The target is UPF0122 protein PSTEL_16630 from Paenibacillus.

Target sequence: MSQGNRLEKTNRINLLFAFYEPLLTDKQQTFLKYYFHDDFSLGEIAAEFEISRQAVYEHIKRAEQVLENYETKLGLLSKHETRTMYFGELRRIRNEAALPESYGQRLNEIVDSLENLE

Starting antibody Fv, numbered sequentially along each chain: VH: QVQLQESGPGLVKPSQTLSLTCSFSGFSRVHSLRGGGWIRQPSGKGLEWLAHIYHSDGKHYNPSLKSRLTISKDTSKNQVSLKITSVTAADTAVYFCARLNTRFNIFPSWGQGTLVTVSS VL: DIQMTQSTSSLSASVGDRVTITCRASQSVSLYLNWYQQKPGKAVKLLIYWTFIRQSGVPSRFSGSGSGTDYTLTISSLQQEDFATYFCQQINSLPWTFGQGTKLEIK

Backbone model:
């Protein structure tokens, strides 16, 4: 039904997690993985860790805020989005310019190499 | 880890209803199925998404099969089922069930598939 | 409906090669693009979702990239176990659709 609306918040948190996971505590990583990646409910996590549902919720919200704080300071997701946009433009220009085959191949190699540095 | 097993008839006659059941196992005491879906693959062909169902009982169907599809769940048995009415030879395929991650709308775990042949 | 096209149906490669598999959508899928691996007689395996997020347990030699209508799966150093058929899938809009597959064969 409203896939785009529901996914926008979940998409952002998952993307931030992909960039910043190594900087989270083990507990923060565990709660985010259970909730978002393994699709556990708050009640299921509460039962697994023998704490209240409200305590689980607060752990998750704190972990989300930590992710947002890292993005505010480091901007890894924002920079990735910007670079991806420019790589797309480079590929489009290459296709439209009808470059000689060797130049086109070399350009592809360079763009691919830059993307793989991430 | 969660395991999935498709169960179905193997052979179905044209015009009959094909019924498939996916059984999920390997859940911990505290975790249960949040969503499931069905995908099929005719011999030597690509994959076709058929339907998926959420824990909330929200359902989506591939319109190419029109209203011939019905997806349902039995939460107490950790099962998701699919019915396809009025089958023809075009419905011959390997049928896969898959676990749906309802937060990302992805299929992280699939069964091994079950072949269903529609033939007189 | 969004059509997904994998222009190469079959690729031959050797262990150790860098392999790139491409997928094109008939309209933008806004990064909602997944990659799956299929081997005969085995369950289909999710590799990459949302363009570049690697599913848990998937080796780091697999990576995804792309935007808009053009997406790629890259295997940086091909291993023996990587010979399989690879499918892209869009989940931007219903019906969810798959590419027809690219079979990666040993040279």
């Amino acid at each position: 039904m409203s896939q785009g609306n529901r996914l926008e918040k979940t998409n952002r948190i998952n993307l931030l997690f992909a960039f910043y996971e190594p900087l989270l505590t083990d507990k923060q990583q565990t709660f985010l993985k259970y909730y978002f990646h393994d699709d556990f409910s708050l009640g299921e996590i509460a039962a697994e860790f023998e704490i209240s549902r409200q305590a689980v919720y607060e752990h998750i919200k704190r972990a989300e805020q930590v992710l947002e704080n890292y993005e505010t300071k480091l901007g890894l997701l924002s920079k990735h989005e910007t670079r991806t946009m420019y790589f797309g433009e480079l590929r489009r220009i290459r296709n439209e310019a009808a470059l000689p085959e060797s130049y086109g191949q070399r350009l592809n190699e360079i763009v691919d190499s830059l993307e793989n540095l991430e | 880890q969660v395991q999935l097993q498709e169960s179905g008839p193997g052979l179905v006659k044209p015009s009959q209803t094909l019924s498939l059941t996916c059984s999920f196992s390997g859940f911990s005491r505290v975790h249960s199925l949040r969503g499931g879906g069905w995908i099929r693959q005719p011999s030597g062909k690509g994959l076709e998404w058929l339907a998926h169902i959420y824990h909330s009982d929200g359902k989506h169907y591939n319109p190419s099969l029109k209203s011939r599809l019905t997806i349902s769940k039995d939460t107490s048995k950790n099962q998701v089922s699919l019915k396809i009415t009025s089958v023809t030879a075009a419905d011959t395929a390997v049928y896969f069930c898959a676990r749906l991650n309802t937060r990302f709308n992805i299929f992280p775990s699939w069964g091994q598939g079950t072949l269903v042949t529609v033939s007189s | 409906d969004i059509q997904m096209t994998q222009s190469t149906s079959s690729l031959s490669a050797s262990v150790g090669d860098r392999v790139t598999i491409t997928c094109r959508a008939s309209q933008s899928v806004s990064l909602y693009l997944n990659w799956y691996q299929q081997k005969p007689g085995k369950a289909v395996k999710l590799l990459i979702y949302w363009t570049f997020i690697r599913q848990s347990g998937v080796p780091s030699r697999f990576s995804g990239s792309g935007s808009g209508t053009d997406y790629t799966l890259t295997i940086s150093s091909l291993q023996q176990e990587d010979f399989a058929t690879y499918f892209c899938q869009q989940i931007n809009s219903l019906p969810w659709t798959f590419g027809q597959g690219t079979k990666l064969e040993i040279k």

All structures and binding outcomes here are predictions from modeled complexes, not measurements.

## Step 1: Heavy-chain Arg103

The first swap takes heavy-chain arginine 103 to methionine in the starting design, the initial template. This CDR-H3 arginine forms a salt bridge with target Asp39, lies against Tyr35 and Phe36, and hydrogen-bonds to the backbone of Tyr35 and Phe40. The prediction: probably a worse binder. The variant has no reliable modeled position, but methionine lacks the charge and side-chain donors those polar contacts require.

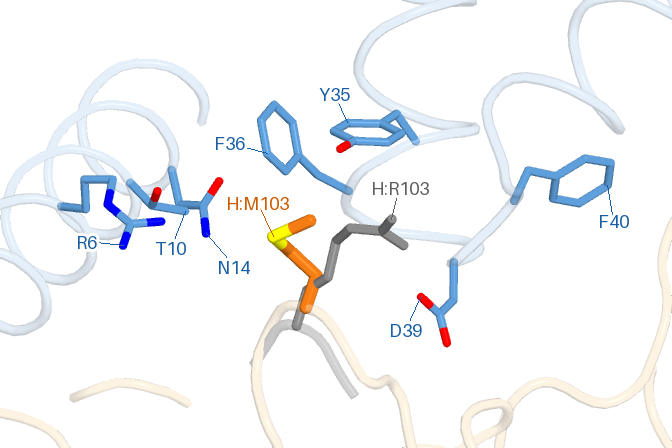
Heavy-chain arginine 103 (gray) to methionine (orange), with target residues including Tyr35, Phe36 and Asp39 in blue. Each close-up shows one of several predicted models, with close polar atoms joined by dashes; some don't hold up in repeat predictions, and the text doesn't count them.

## Step 2: Heavy-chain Ser32

Changing heavy-chain serine 32 to glycine alters a CDR-H1 residue that hydrogen-bonds to target Glu44 through both backbone and hydroxyl. Per the model, this probably lowers affinity. The resulting complex is too uncertain to read, though a more flexible loop, together with the missing hydroxyl, may be responsible.

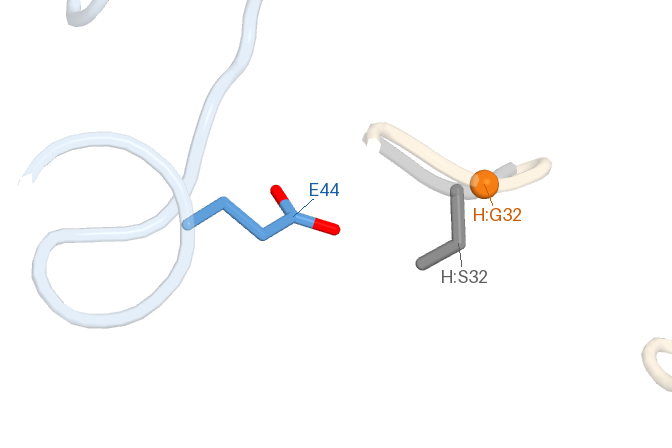
Heavy-chain serine 32 to glycine, beside target Glu44.

## Step 3: Heavy-chain His31

This step changes heavy-chain histidine 31 to tyrosine. The histidine, also in CDR-H1, rests against target Phe40 and Glu44 and hydrogen-bonds to Glu44 and the Asp38 backbone. Binding is expected to be weaker than the template's. No dependable geometry emerges; the longer tyrosine may be unable to reproduce the histidine's hydrogen bonds.

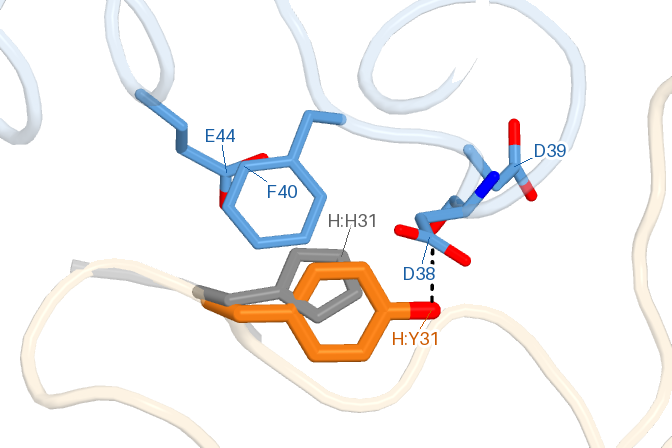
Heavy-chain histidine 31 to tyrosine, with target Asp38, Phe40 and Glu44.

## Step 4: Heavy-chain Arg103

Swapping heavy-chain arginine 103 to lysine revisits the residue that pairs with target Asp39 and contacts Tyr35, Phe36 and Phe40. The computed outcome: probably a better binder, and the new template. Lysine keeps the salt bridge, backbone hydrogen bonds and aromatic contacts, while light-chain Leu94 gains a backbone hydrogen bond to target Met1. The smaller charged group may fit more comfortably, although the unchanged local contacts do not explain the gain.

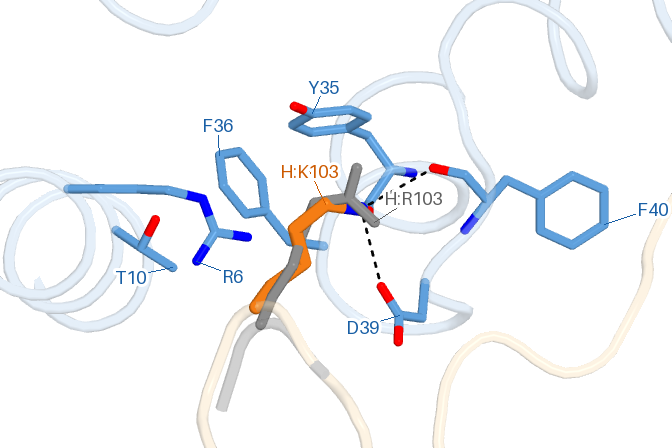
Heavy-chain arginine 103 to lysine, with target Tyr35, Phe36, Asp39 and Phe40.

## Step 5: Heavy-chain Ser32

The swap of heavy-chain serine 32 to lysine replaces the hydroxyl that bonds to target Glu44. According to the model, it probably leaves affinity unaltered, and the template keeps serine. The backbone bond to Glu44 survives, but the side-chain bond disappears, as do bonds from light-chain Ser65 and Leu94 to target Glu115 and Met1. A positive charge near Glu44 may compensate in a way glycine cannot.

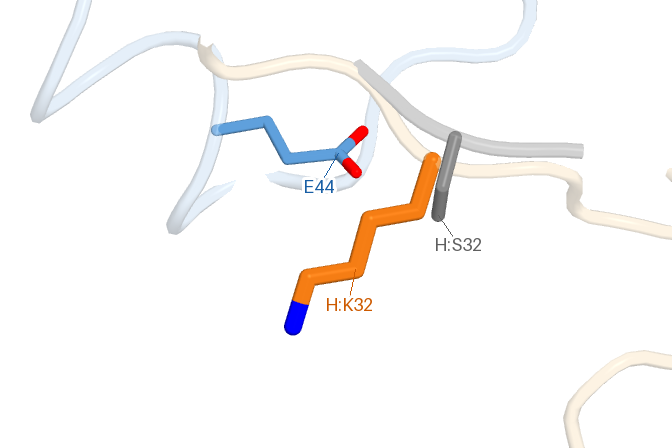
Heavy-chain serine 32 to lysine, beside target Glu44.

## Step 6: Heavy-chain Lys103

Changing heavy-chain lysine 103 to tryptophan replaces the partner of target Asp39, which also touches Tyr35, Phe36 and Phe40. We would expect binding to be far weaker than the template's. The model cannot place this variant with confidence. A bulky, neutral ring cannot form the salt bridge and probably crowds the site.

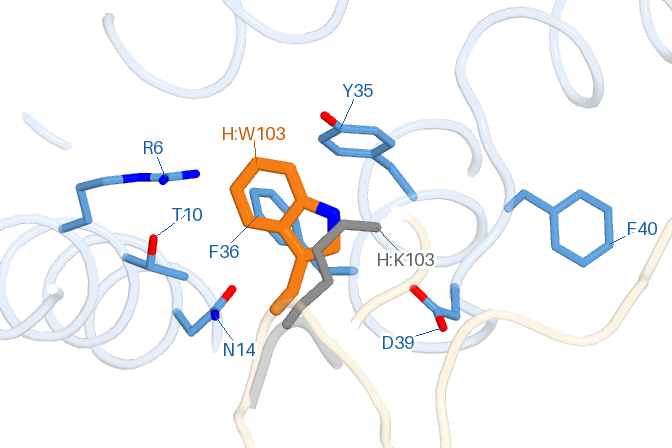
Heavy-chain lysine 103 to tryptophan, with target Tyr35, Phe36, Asp39 and Phe40.

## Step 7: Heavy-chain Asn101

Here the swap is heavy-chain asparagine 101 to methionine. This CDR-H3 asparagine hydrogen-bonds to the backbone of target Phe36 and His37 and sits against Asp39. The prediction: probably a much worse binder. The new contacts are unresolved, but methionine has no amide to offer the target backbone, a likely cause of the loss.

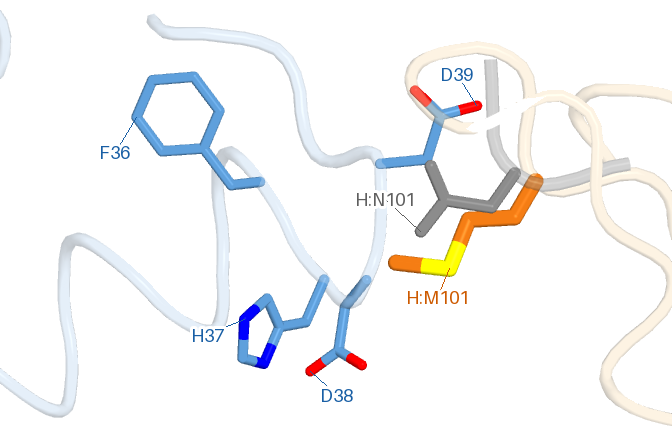
Heavy-chain asparagine 101 to methionine, with target Phe36, His37 and Asp39.

## Step 8: Heavy-chain His31

Swapping heavy-chain histidine 31 to serine replaces the ring that contacts target Asp38, Phe40 and Glu44. Per the model, affinity probably falls. Serine still touches Phe40 but makes neither hydrogen bond. Among other shifts, heavy-chain Val30 leaves target Ala47, and light-chain Ser65 loses its bond to target Glu115. Serine seems too short to reach the histidine's polar partners.

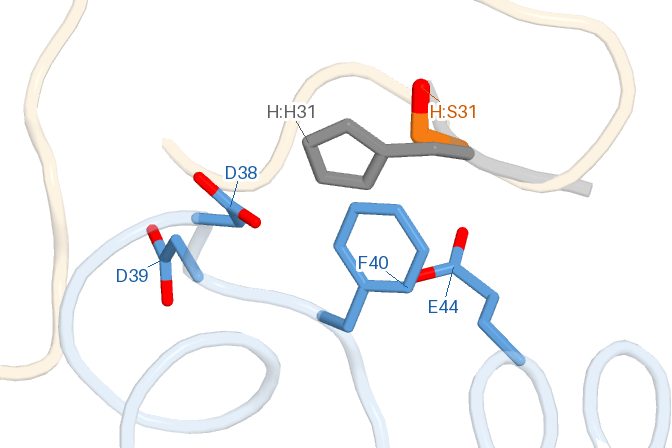
Heavy-chain histidine 31 to serine, with target Asp38, Phe40 and Glu44.

## Step 9: Heavy-chain Thr102 and Asn105

Two CDR-H3 swaps come together: heavy-chain threonine 102 to glutamate and asparagine 105 to leucine. The threonine hydrogen-bonds to target Asp39 through backbone and side chain, while the asparagine only grazes target Gln3 and Leu7. Binding is expected to be weaker than the template's.

Leucine settles against Gln3 and Leu7, and heavy-chain Arg34 gains a salt bridge to target Asp39. Glutamate keeps the backbone bond but puts a negative charge beside Asp39, and heavy-chain Lys103 loses its bond to target Phe40. Repulsion plausibly outweighs the gains, though neither swap is tested alone.

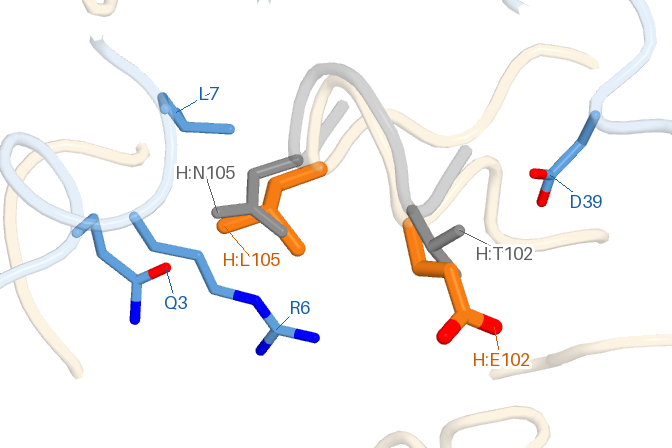
Heavy-chain threonine 102 to glutamate and asparagine 105 to leucine, with target Gln3, Leu7 and Asp39.

## Step 10: Heavy-chain Phe104

This step takes heavy-chain phenylalanine 104 to proline in CDR-H3, where the ring lies against target Thr10, Asn14, Phe36 and His37. The modeled outcome: probably a far worse binder. No trustworthy arrangement of the complex results. Proline restricts the backbone and removes its amide hydrogen, so it may distort the loop carrying heavy-chain residues 101 to 103.

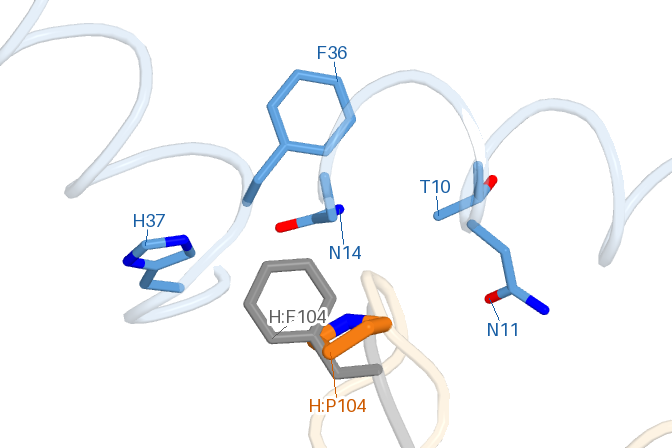
Heavy-chain phenylalanine 104 to proline, with target Thr10, Asn14, Phe36 and His37.

## Step 11: Light-chain Leu31

Changing light-chain leucine 31 to isoleucine alters a CDR-L1 residue with no persistent target contact. The model indicates that this probably boosts affinity, and the variant becomes the template. Isoleucine now meets target Leu15, while the bond between light-chain Leu94 and target Met1 disappears. Branching nearer the backbone may position its nonpolar surface better against the target helix.

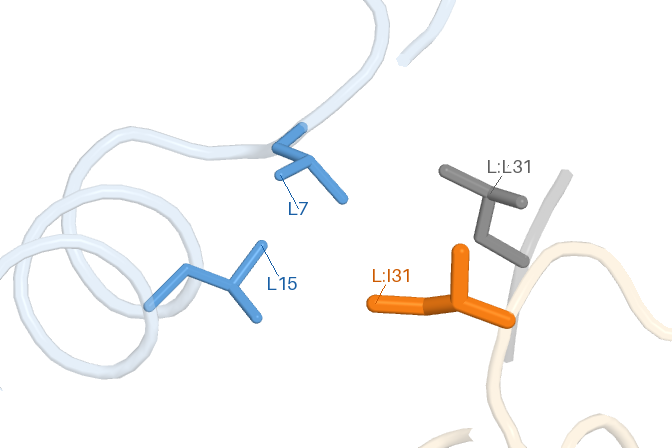
Light-chain leucine 31 to isoleucine, with target Leu7 and Leu15.

## Step 12: Heavy-chain Gly58 and Phe104

This step combines heavy-chain glycine 58 to aspartate with heavy-chain phenylalanine 104 to leucine. The glycine, in CDR-H2, has no lasting target contact; in this template the phenylalanine touches target Asn14 and Phe36. We would expect binding to be far stronger than the template's, and both swaps are carried forward.

Aspartate likewise makes no stable contact, leucine retains only Asn14, and heavy-chain His31 gains close contact with target Glu44. A smaller residue at 104 might let the loops seat better, but the contacts do not explain so large a gain, and neither swap can be credited alone.

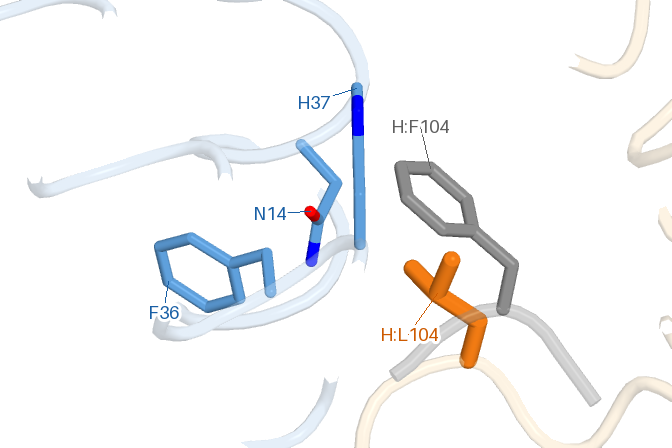
Heavy-chain phenylalanine 104 to leucine, with target Asn14, Phe36 and His37.

## Step 13: Heavy-chain His31

The swap of heavy-chain histidine 31 to arginine again replaces the contact with target Asp38, Phe40 and Glu44. The prediction: probably a neutral change, so histidine stays. Arginine hydrogen-bonds to the backbone of Asp38 and Asp39, lies against Phe40 and forms a salt bridge with Glu44. It apparently fills the histidine's role, with the cost of ordering a long side chain perhaps canceling any benefit.

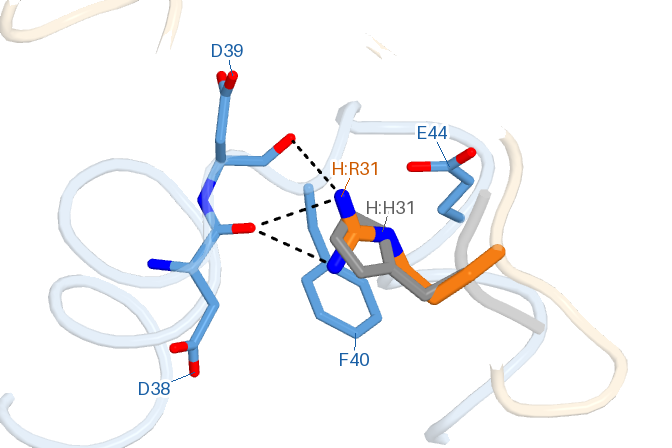
Heavy-chain histidine 31 to arginine, with target Asp38, Asp39, Phe40 and Glu44.

## Step 14: Heavy-chain Arg99

Swapping heavy-chain arginine 99 to asparagine changes a CDR-H3 residue that only brushes target Asp38. Per the model, this probably does not alter affinity, and the template stands. Asparagine makes no consistent target contact, which suggests that the arginine's marginal one contributes little.

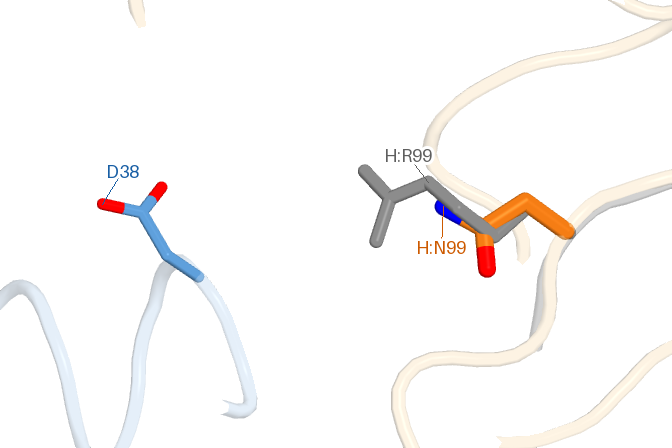
Heavy-chain arginine 99 to asparagine, with target Asp38.

## Step 15: Light-chain Ile31 and Ile53

Light-chain isoleucine 31 to glycine is paired with light-chain isoleucine 53 to leucine, in CDR-L2. The old residues touch target Leu15 and Ala18, respectively. Binding is expected to be on par with the template's, and neither swap is kept. Glycine loses the Leu15 contact, and leucine only skims Leu15 and Ala18. The reduced packing does not explain the tie, and it cautions against treating light-chain Ile31 as essential.

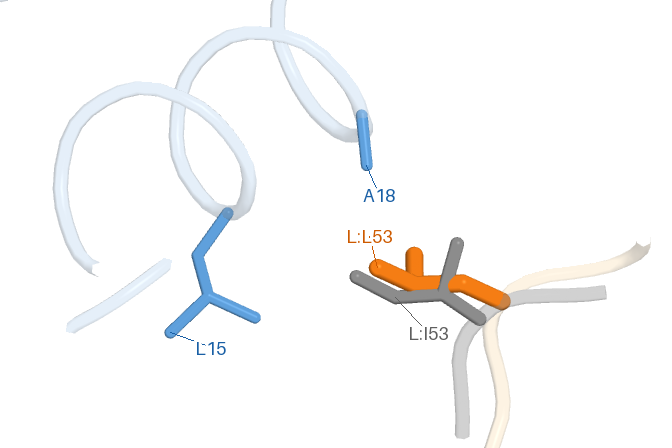
Light-chain isoleucine 53 to leucine, with target Leu15 and Ala18.

## Step 16: Heavy-chain Lys103

This step changes heavy-chain lysine 103 to alanine. The lysine pairs with target Asp39, lies along Tyr35 and Phe36, and bonds to the backbone of Tyr35 and Phe40. The computed outcome: probably a much worse binder. Alanine retains only the Phe36 contact, and heavy-chain His31 no longer presses against target Glu44. Losing the salt bridge and hydrogen bonds is the likely cause, consistent with the methionine and tryptophan results.

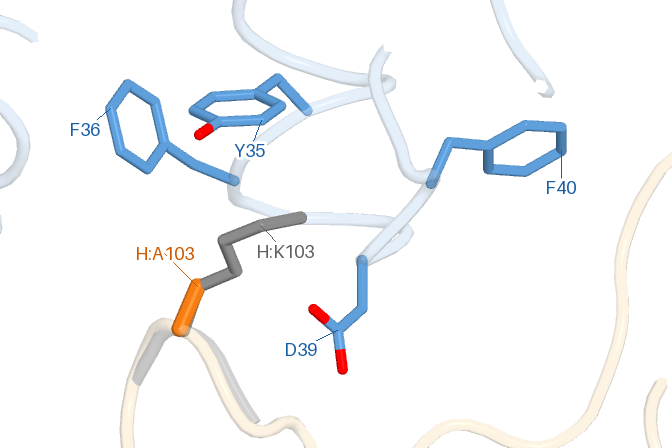
Heavy-chain lysine 103 to alanine, with target Tyr35, Phe36, Asp39 and Phe40.

## Overall result

The best design is the template from step 12, predicted to bind far better than the start. It carries heavy-chain glycine 58 to aspartate, arginine 103 to lysine and phenylalanine 104 to leucine, plus light-chain leucine 31 to isoleucine.

Final sequence: VH: QVQLQESGPGLVKPSQTLSLTCSFSGFSRVHSLRGGGWIRQPSGKGLEWLAHIYHSDDKHYNPSLKSRLTISKDTSKNQVSLKITSVTAADTAVYFCARLNTKLNIFPSWGQGTLVTVSS VL: DIQMTQSTSSLSASVGDRVTITCRASQSVSIYLNWYQQKPGKAVKLLIYWTFIRQSGVPSRFSGSGSGTDYTLTISSLQQEDFATYFCQQINSLPWTFGQGTKLEIK

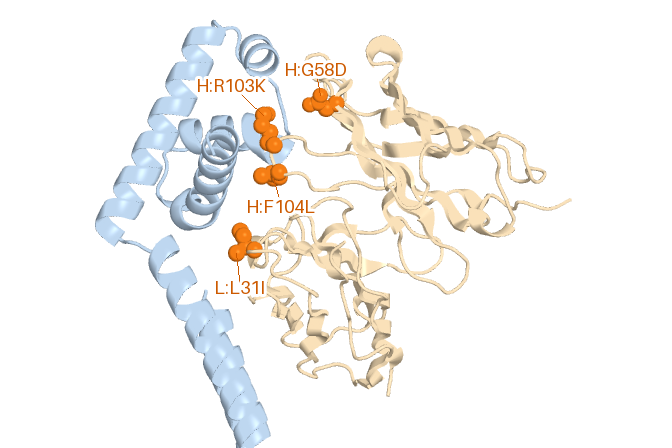
The final complex, with the target pale blue, the binder pale orange and side chains that differ from the start as orange spheres.

## What the predictions favor

The predictions favor a binder that surrounds target Asp39 and the neighboring backbone with positive charge and hydrogen-bond donors. Heavy-chain position 103 needs a cation, with lysine ahead of arginine, supported by the amide of Asn101 and the hydroxyl of Thr102. Heavy-chain position 31 needs a donor that reaches both target Glu44 and the Asp38 backbone, as histidine and arginine do, while position 32 accepts serine or lysine.

At heavy-chain 104, leucine against target Asn14 is favored, though it is tested only alongside heavy-chain Asp58. Light-chain Trp50 and Phe52 cover the region around target Leu15 but are never varied. Nearby light-chain positions 31 and 53 appear tolerant, as does heavy-chain 99.

The changes to avoid all lie in the heavy chain: uncharged residues at 103, methionine at 101, proline at 104, glycine at 32, tyrosine or serine at 31, and probably a negative charge at 102, next to target Asp39.